The starting design is a nanobody modelled against PqqD, coenzyme PQQ synthesis protein D from Streptomyces. All structures and outcomes described here are predictions, with no experiment behind them.

Target: MLVEPETVALVREDGTLQLESARTGSTYLCGPMGTAIWIALQQHAGHVEPAVEVLAVRWNRNPRWLRADFDTFIGELQDADLVSVVE

Starting nanobody: QVQLQESGGGLVQAGGSLRLSCAASRSSTPPSSFNWYRQPPGMQRELVATITNDGIINYADSVKGRFTISRDRARNTVYLQMNSLKPEDTGVYYCNAELKPRFMYDGLSYWGQGTQVTVSS

Predicted complex (target, then binder):
């Protein structure tokens, strides 16, 4: 996953993530779970598998179900033109 | 970005029929609804018809019994069949897709460029 160059991110004090696209002028808010997924992705340079692996262990969660949450969130970010996915 | 492209508009005599089409690009989040709006000359845009992803359909009172919204999931296309057209149905018709993300608080809303429908007496 690659964050588009025009995307500006701010984690707010209430635990929500604010994402802005300077390209479209749109602003988006994500709840705590999306914010946690975002942070994990940033900590792992946008690499989904290592981010999922680390969070699954830390949260004692099924990594397969957690991966589905990551894929869903990344898809939402793509729909909003905030990120791209590179194979 | 969901891209929407309307077609099928034109000039028609009162009492006639038109079928509008809206071709939609694929999105990662399935749209929660597709909607048809219209903007009559000099007036605000108004909702005409809704079809939800689970198949619930609603119409504005002014078009009930005359208009039919439908969806071809294989072609990712939404239709508005407009029968018994009246001059007051004249306007620009817009296709709209609403996406309801799971992790983002904000809905995502996409609009086509519109297609002109003119109903003459």
């Amino acid at each position: 996953m690659l964050v588009e160059p025009e995307t500006v991110a701010l984690v707010r004090e209430d635990g929500t993530l604010q994402l802005e696209s300077a390209r479209t002028g749109s602003t988006y808010l994500c709840g705590p779970m999306g914010t946690a997924i975002w942070i994990a992705l940033q900590q792992h340079a946008g690499h989904v598998e290592p981010a999922v692996e680390v969070l699954a262990v830390r949260w004692n969660r099924n990594p397969r179900w957690l991966r589905a949450d990551f894929d869903t969130f990344i898809g939402e970010l793509q729909d909003a033109d905030l990120v791209s996915v590179v194979e | 970005q969901v891209q929407l492209q309307e077609s099928g508009g034109g000039l028609v005599q009162a009492g006639g029929s038109l079928r509008l089409s809206c071709a939609a690009s694929r999105s990662s989040t399935p749209p929660s609804s597709f909607n048809w709006y219209r903007q009559p000359p000099g007036m605000q845009r108004e909702l005409v018809a809704t079809i939800t992803n689970d198949g619930i359909i609603n119409y504005a009172d002014s078009v009930k019994g005359r208009f039919t919204i439908s969806r071809d999931r294989a072609r990712n296309t939404v239709y508005l069949q407009m029968n018994s057209l009246k001059p007051e149905d004249t306007g620009v018709y817009y296709c709209n897709a609403e996406l309801k993300p799971r992790f983002m608080y904000d809905g995502l809303s996409y609009w086509g460029q519109g297609t002109q429908v003119t109903v003459s007496s």

Residues are numbered sequentially along each chain, without an antibody numbering scheme. The binder's CDR3 lies between a target strand bearing Y28 and L29 and a helical face bearing the acidic D69, E76 and D79. Binder F103 nestles among target M33, G34, D69, T72, F73 and E76, while binder Y105 pairs its backbone with target L29. The binder's N-terminus and CDR1 gather around target D79.

## Mutant 1: R102A/F103G

R102A/F103G comes out far behind the start in the prediction. Binder R102 loses the charge that paired with target D69, and F103 loses its entire ring. The mutant cannot be placed reliably, and either removal could be responsible.

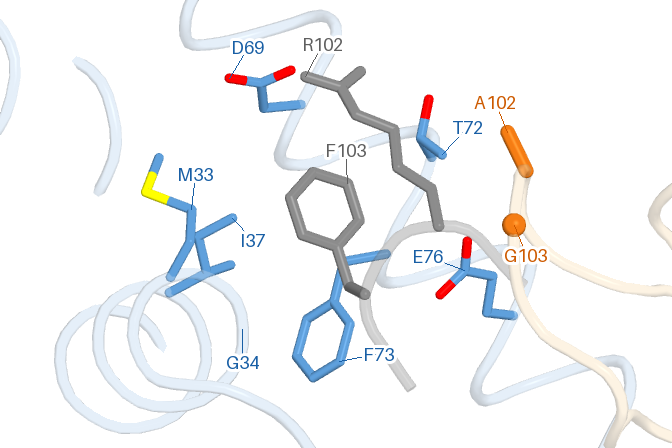
R102A/F103G laid onto the earlier pose near target M33, D69, F73 and E76, with old side chains gray, new ones orange and target residues blue. Throughout, dashed lines are the polar contacts of just the one model drawn; some don't hold up in repeat predictions, and the text doesn't count them.

## Mutant 2: Y105M

Y105M is predicted to weaken binding. Like tyrosine, methionine keeps the backbone hydrogen bond with target L29 and rests against L29, C30 and G31. These unchanged contacts do not explain the loss.

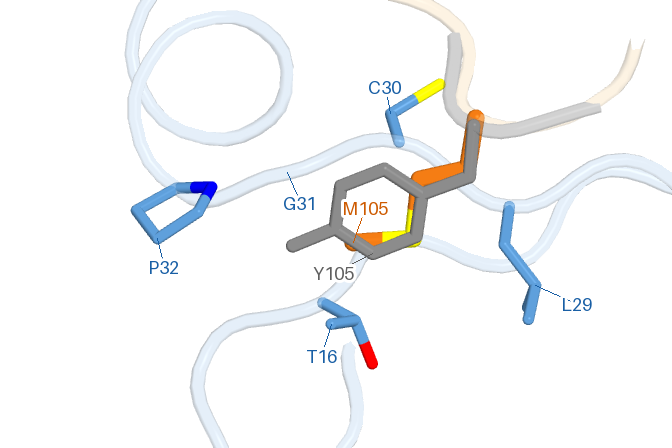
Y105M beside target T16, L29, C30 and G31.

## Mutant 3: L108F/Y110F

L108F/Y110F gives a predicted gain and becomes the running best. Binder F108 keeps leucine's contacts with target Y28, D79 and A80 and also reaches E76. F110 gives up tyrosine's hydrogen bond to the backbone of target D79, and binder D106 loses its hold on the target strand. The broader ring at 108 may outweigh these losses, though neither edit is tested alone.

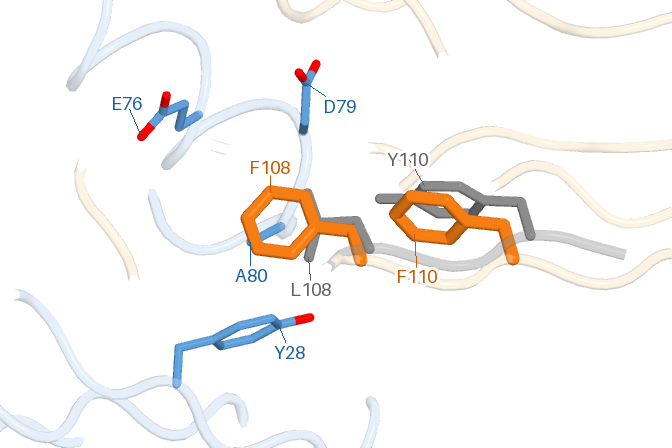
L108F/Y110F with target Y28, E76, D79 and A80.

## Mutant 4: P101L

With P101L, predicted binding is reduced. Both side chains lie against target E76, so contacts offer no explanation. Proline restricts the backbone and may help hold CDR3 in shape.

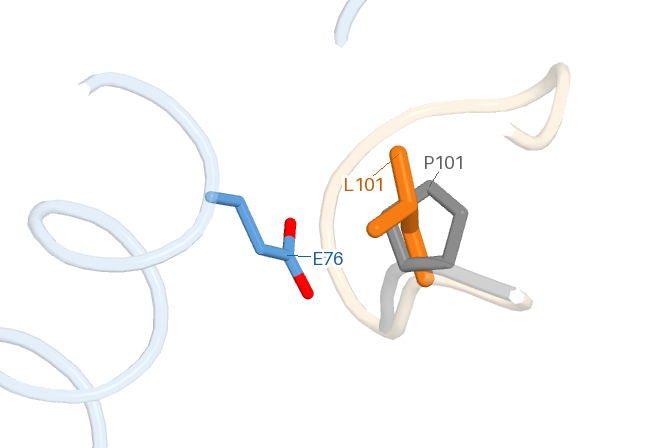
P101L next to target E76.

## Mutant 5: T29H/Y105M

T29H/Y105M comes out behind in the prediction. In CDR1, binder T29 hydrogen-bonds to target D79; histidine drops those bonds and engages E76 instead. M105 again keeps tyrosine's contacts. Since Y105M was already unfavorable alone, the histidine's own effect is unclear.

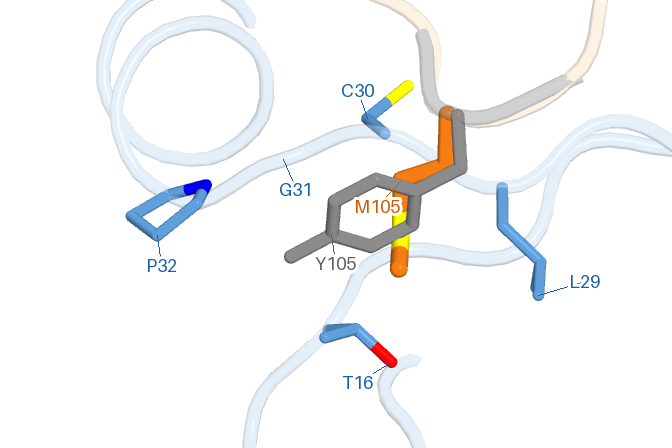
Y105M with target T16, L29, C30 and G31.

## Mutant 6: S27R/F108W

S27R/F108W is predicted to impair binding. Binder position 27 only grazes target D79 as either serine or arginine, so the new charge finds no salt bridge. Tryptophan meets the same target residues as F108, while binder M104 leaves target Y28 and E76 for C30. The larger ring may crowd the loop, but its effect is not isolated.

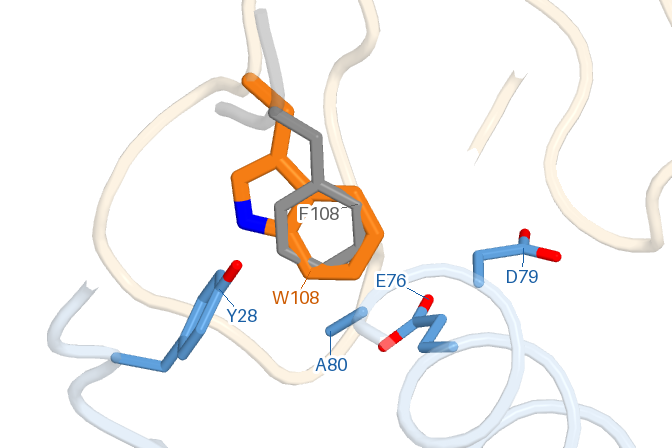
F108W among target Y28, E76, D79 and A80.

## Mutant 7: L99V/P101L

L99V/P101L brings a large predicted loss, with no dependable binding position. Binder L99 and P101 had rested against target D79 and E76, respectively. Shortening residue 99 may compound the cost already seen for replacing the proline.

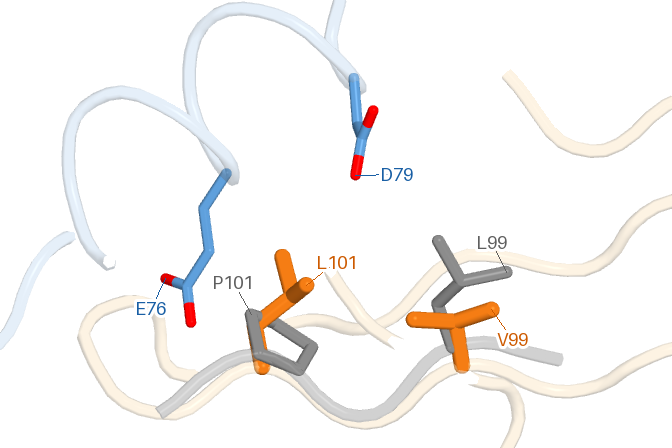
L99V/P101L near target E76 and D79.

## Mutant 8: F103H/F108L

For F103H/F108L, predicted binding is sharply reduced, and the placement is too uncertain to read new contacts. Histidine is smaller and more polar than phenylalanine, probably a poor match for target M33 and F73. Leucine simultaneously removes the ring beside target Y28.

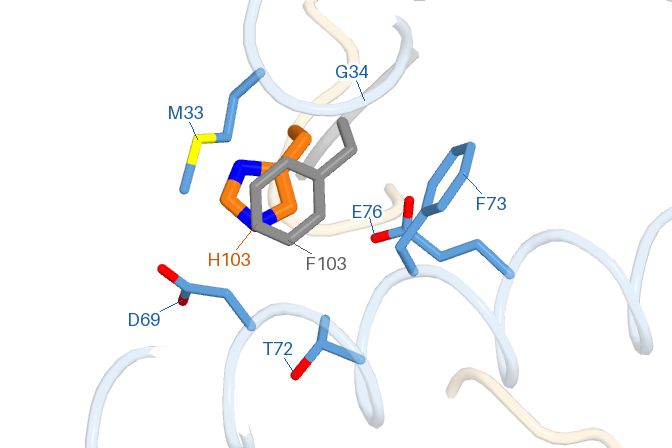
F103H laid onto the earlier pose, among target M33, G34, D69, T72, F73 and E76.

## Mutant 9: Y105K

Y105K is predicted to strengthen binding and joins F108 and F110 in the running best. Lysine preserves the backbone pairing with target L29, lets go of C30, and reaches target T16, touching it and forming a hydrogen bond. Neither tyrosine nor methionine made that bond, which suggests that a long, flexible chain helps here when it ends in a hydrogen-bond donor.

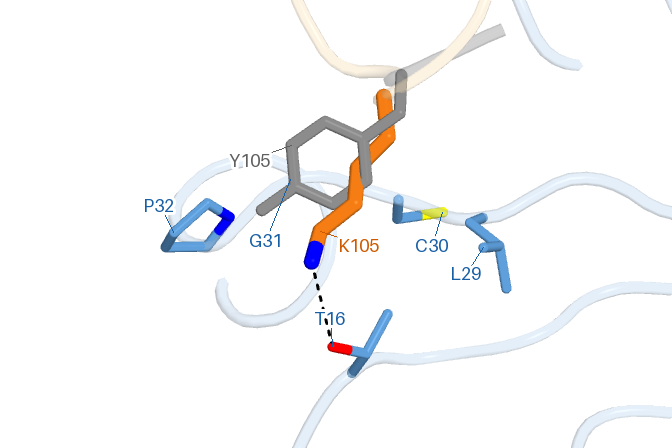
Y105K beside target T16, L29, C30 and G31.

## Mutant 10: F103L

F103L alone comes out far behind in the prediction. Leucine keeps the backbone hydrogen bonds to target G31 and E76 but no longer fits snugly against G34 and E76. Binder K105 also loses target T16. Hydrophobicity alone appears insufficient: the pocket seems to need the reach and flat shape of the phenyl ring.

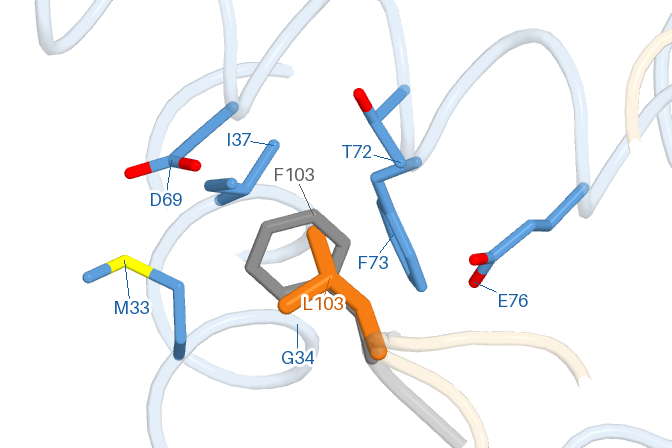
F103L among target M33, G34, D69, T72, F73 and E76.

## Mutant 11: F103N/F110D

F103N/F110D is predicted to weaken binding greatly, and no trustworthy arrangement emerges. Asparagine offers a small polar group where the ring met target M33 and F73. Aspartate replaces a residue that only skimmed target D79 and could be repelled by it. Both are plausible costs.

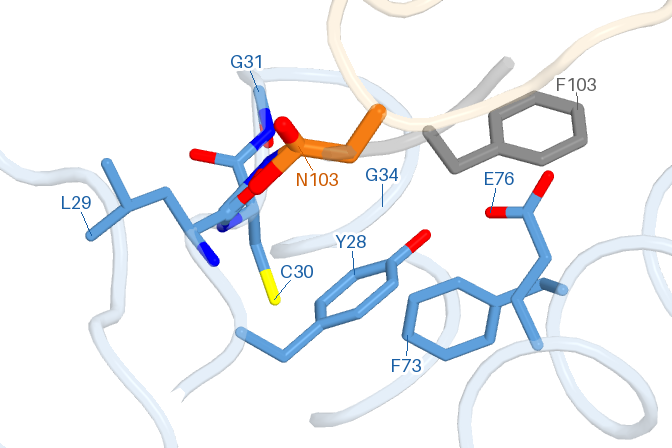
F103N with target Y28, G31, G34, F73 and E76.

## Mutant 12: F108L/F110L

The predicted loss from F108L/F110L is large. Binder L108 still touches target Y28, D79 and A80 but falls short of E76, while position 110 stays marginal. Elsewhere, binder Q1 and K105 lose their hydrogen bonds to target D79 and T16, respectively. This fits a preference for phenylalanine at 108, although F110 could also be supporting the loop.

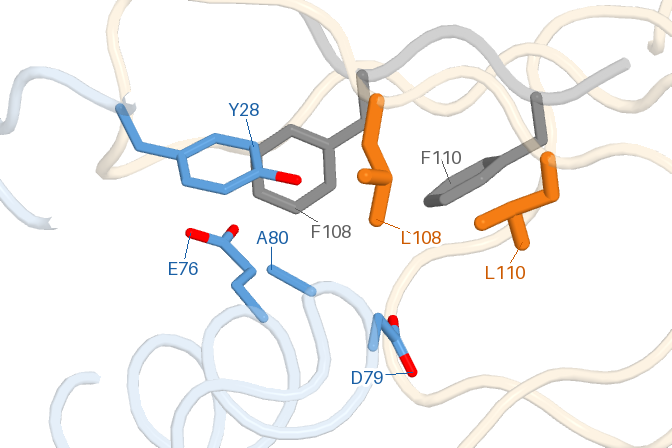
F108L/F110L near target Y28, E76, D79 and A80.

## Mutant 13: R102Y/F103Y

R102Y/F103Y is predicted to impair binding severely, leaving the binder's position unresolved. Tyrosine at 102 cannot reproduce arginine's salt bridge with target D69, and tyrosine at 103 adds a hydroxyl to a ring that is already closely surrounded. Their effects cannot be separated.

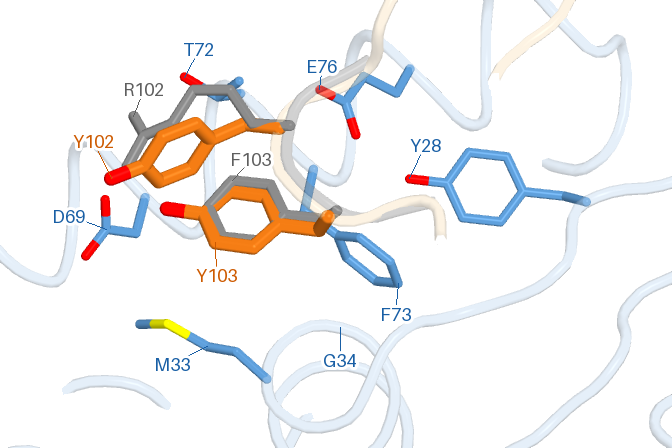
R102Y/F103Y with target M33, D69, T72, F73 and E76.

## Mutant 14: S27Q/S28R

With S27Q/S28R, predicted binding is improved, and both edits enter the running best. Binder R28 retains serine's contact with target G75 and its backbone hydrogen bond to D79, then adds a salt bridge with D79 and a hydrogen bond to Q78. Binder V2 takes over from Q1 in pairing with the D79 backbone. Q27 remains peripheral, so arginine is the likelier contributor, though it is not tested alone.

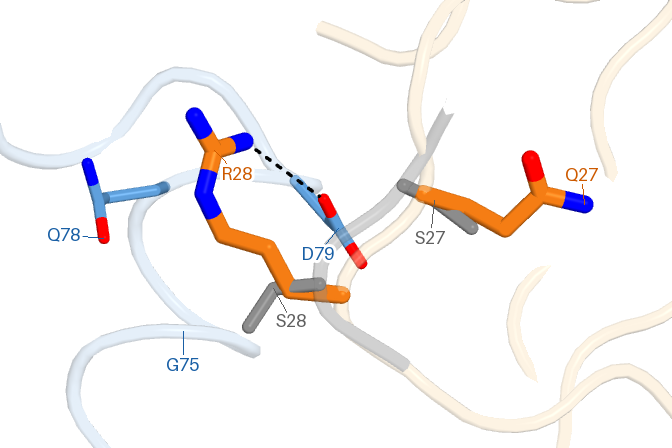
S27Q/S28R beside target G75, Q78 and D79.

## Mutant 15: R28K/F103Y

R28K/F103Y results in a predicted loss. Binder K28 keeps the hydrogen bond to target Q78 but loses the salt bridge with D79, despite its positive charge. Binder Y103 hydrogen-bonds to target D69 and loses contact with G34, while the salt bridge from binder R102 to D69 disappears. The hydroxyl may compete for that carboxylate, but either edit could account for the result.

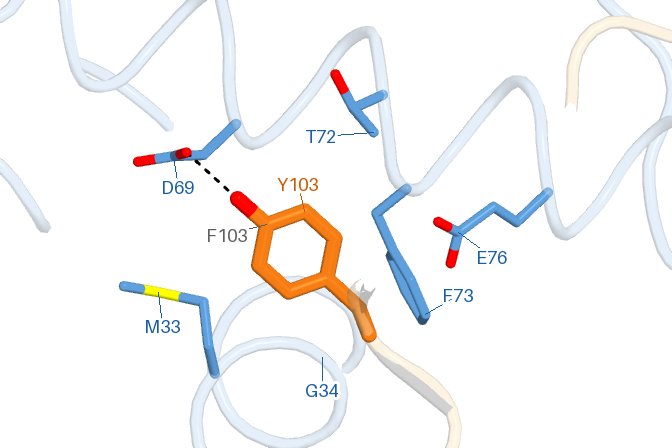
F103Y among target M33, G34, D69, T72, F73 and E76.

## Mutant 16: R102H/F108Y

R102H/F108Y comes out well behind in the prediction, a large loss with no reliable placement. Histidine is shorter than arginine and mostly uncharged, so it is unlikely to preserve the salt bridge with target D69. Tyrosine adds a hydroxyl to the ring lying among target Y28, E76, D79 and A80. Either change may contribute.

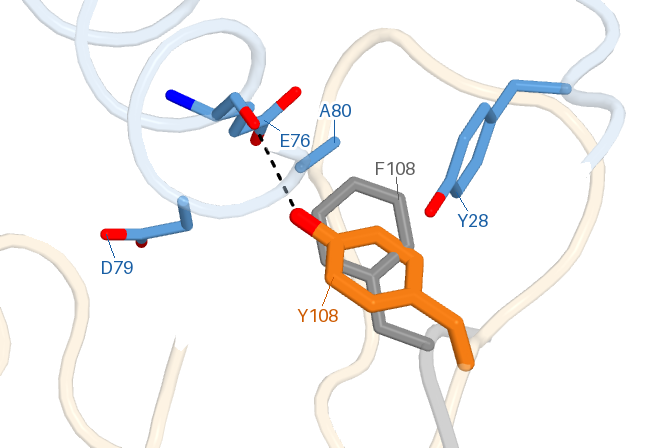
F108Y with target Y28, E76, D79 and A80.

## The resulting design and what the target wants

The overall best is mutant 14, carrying S27Q/S28R/Y105K/L108F/Y110F. It comes out far ahead of the start in the prediction, with a confidently modelled interface.

Final nanobody: QVQLQESGGGLVQAGGSLRLSCAASRQRTPPSSFNWYRQPPGMQRELVATITNDGIINYADSVKGRFTISRDRARNTVYLQMNSLKPEDTGVYYCNAELKPRFMKDGFSFWGQGTQVTVSS

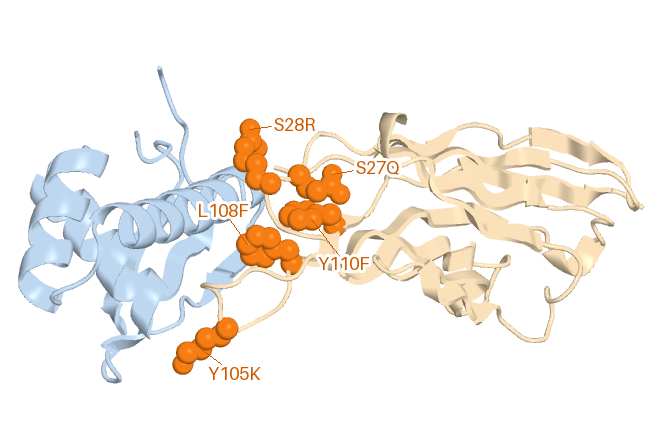
The whole final complex, with the target pale blue, the binder pale orange and side chains that differ from the start as orange spheres.

The predictions favor phenylalanine at binder position 103, filling the pocket around target M33, G34 and F73. Every mutant that replaces it falls behind, although only leucine is tested alone. They also favor phenylalanine at 108, spanning target Y28, E76, D79 and A80, and proline at 101, which may brace the loop.

Around these residues, the predictions favor long polar side chains with a partner in reach: binder R102 for target D69, R28 for Q78 and D79, and K105 for T16. Binder T29 adds hydrogen bonds to target D79, and the backbone at 103 and 105 pairs with target G31 and L29. Binder positions 27 and 110 make little direct contact, so their preferences remain uncertain.

The predictions argue against leucine at 101 or 103 and methionine at 105. On the weaker evidence of paired edits, they also discourage polar residues at 103, replacing the arginine at 28 or 102, and shrinking or enlarging the ring at 108.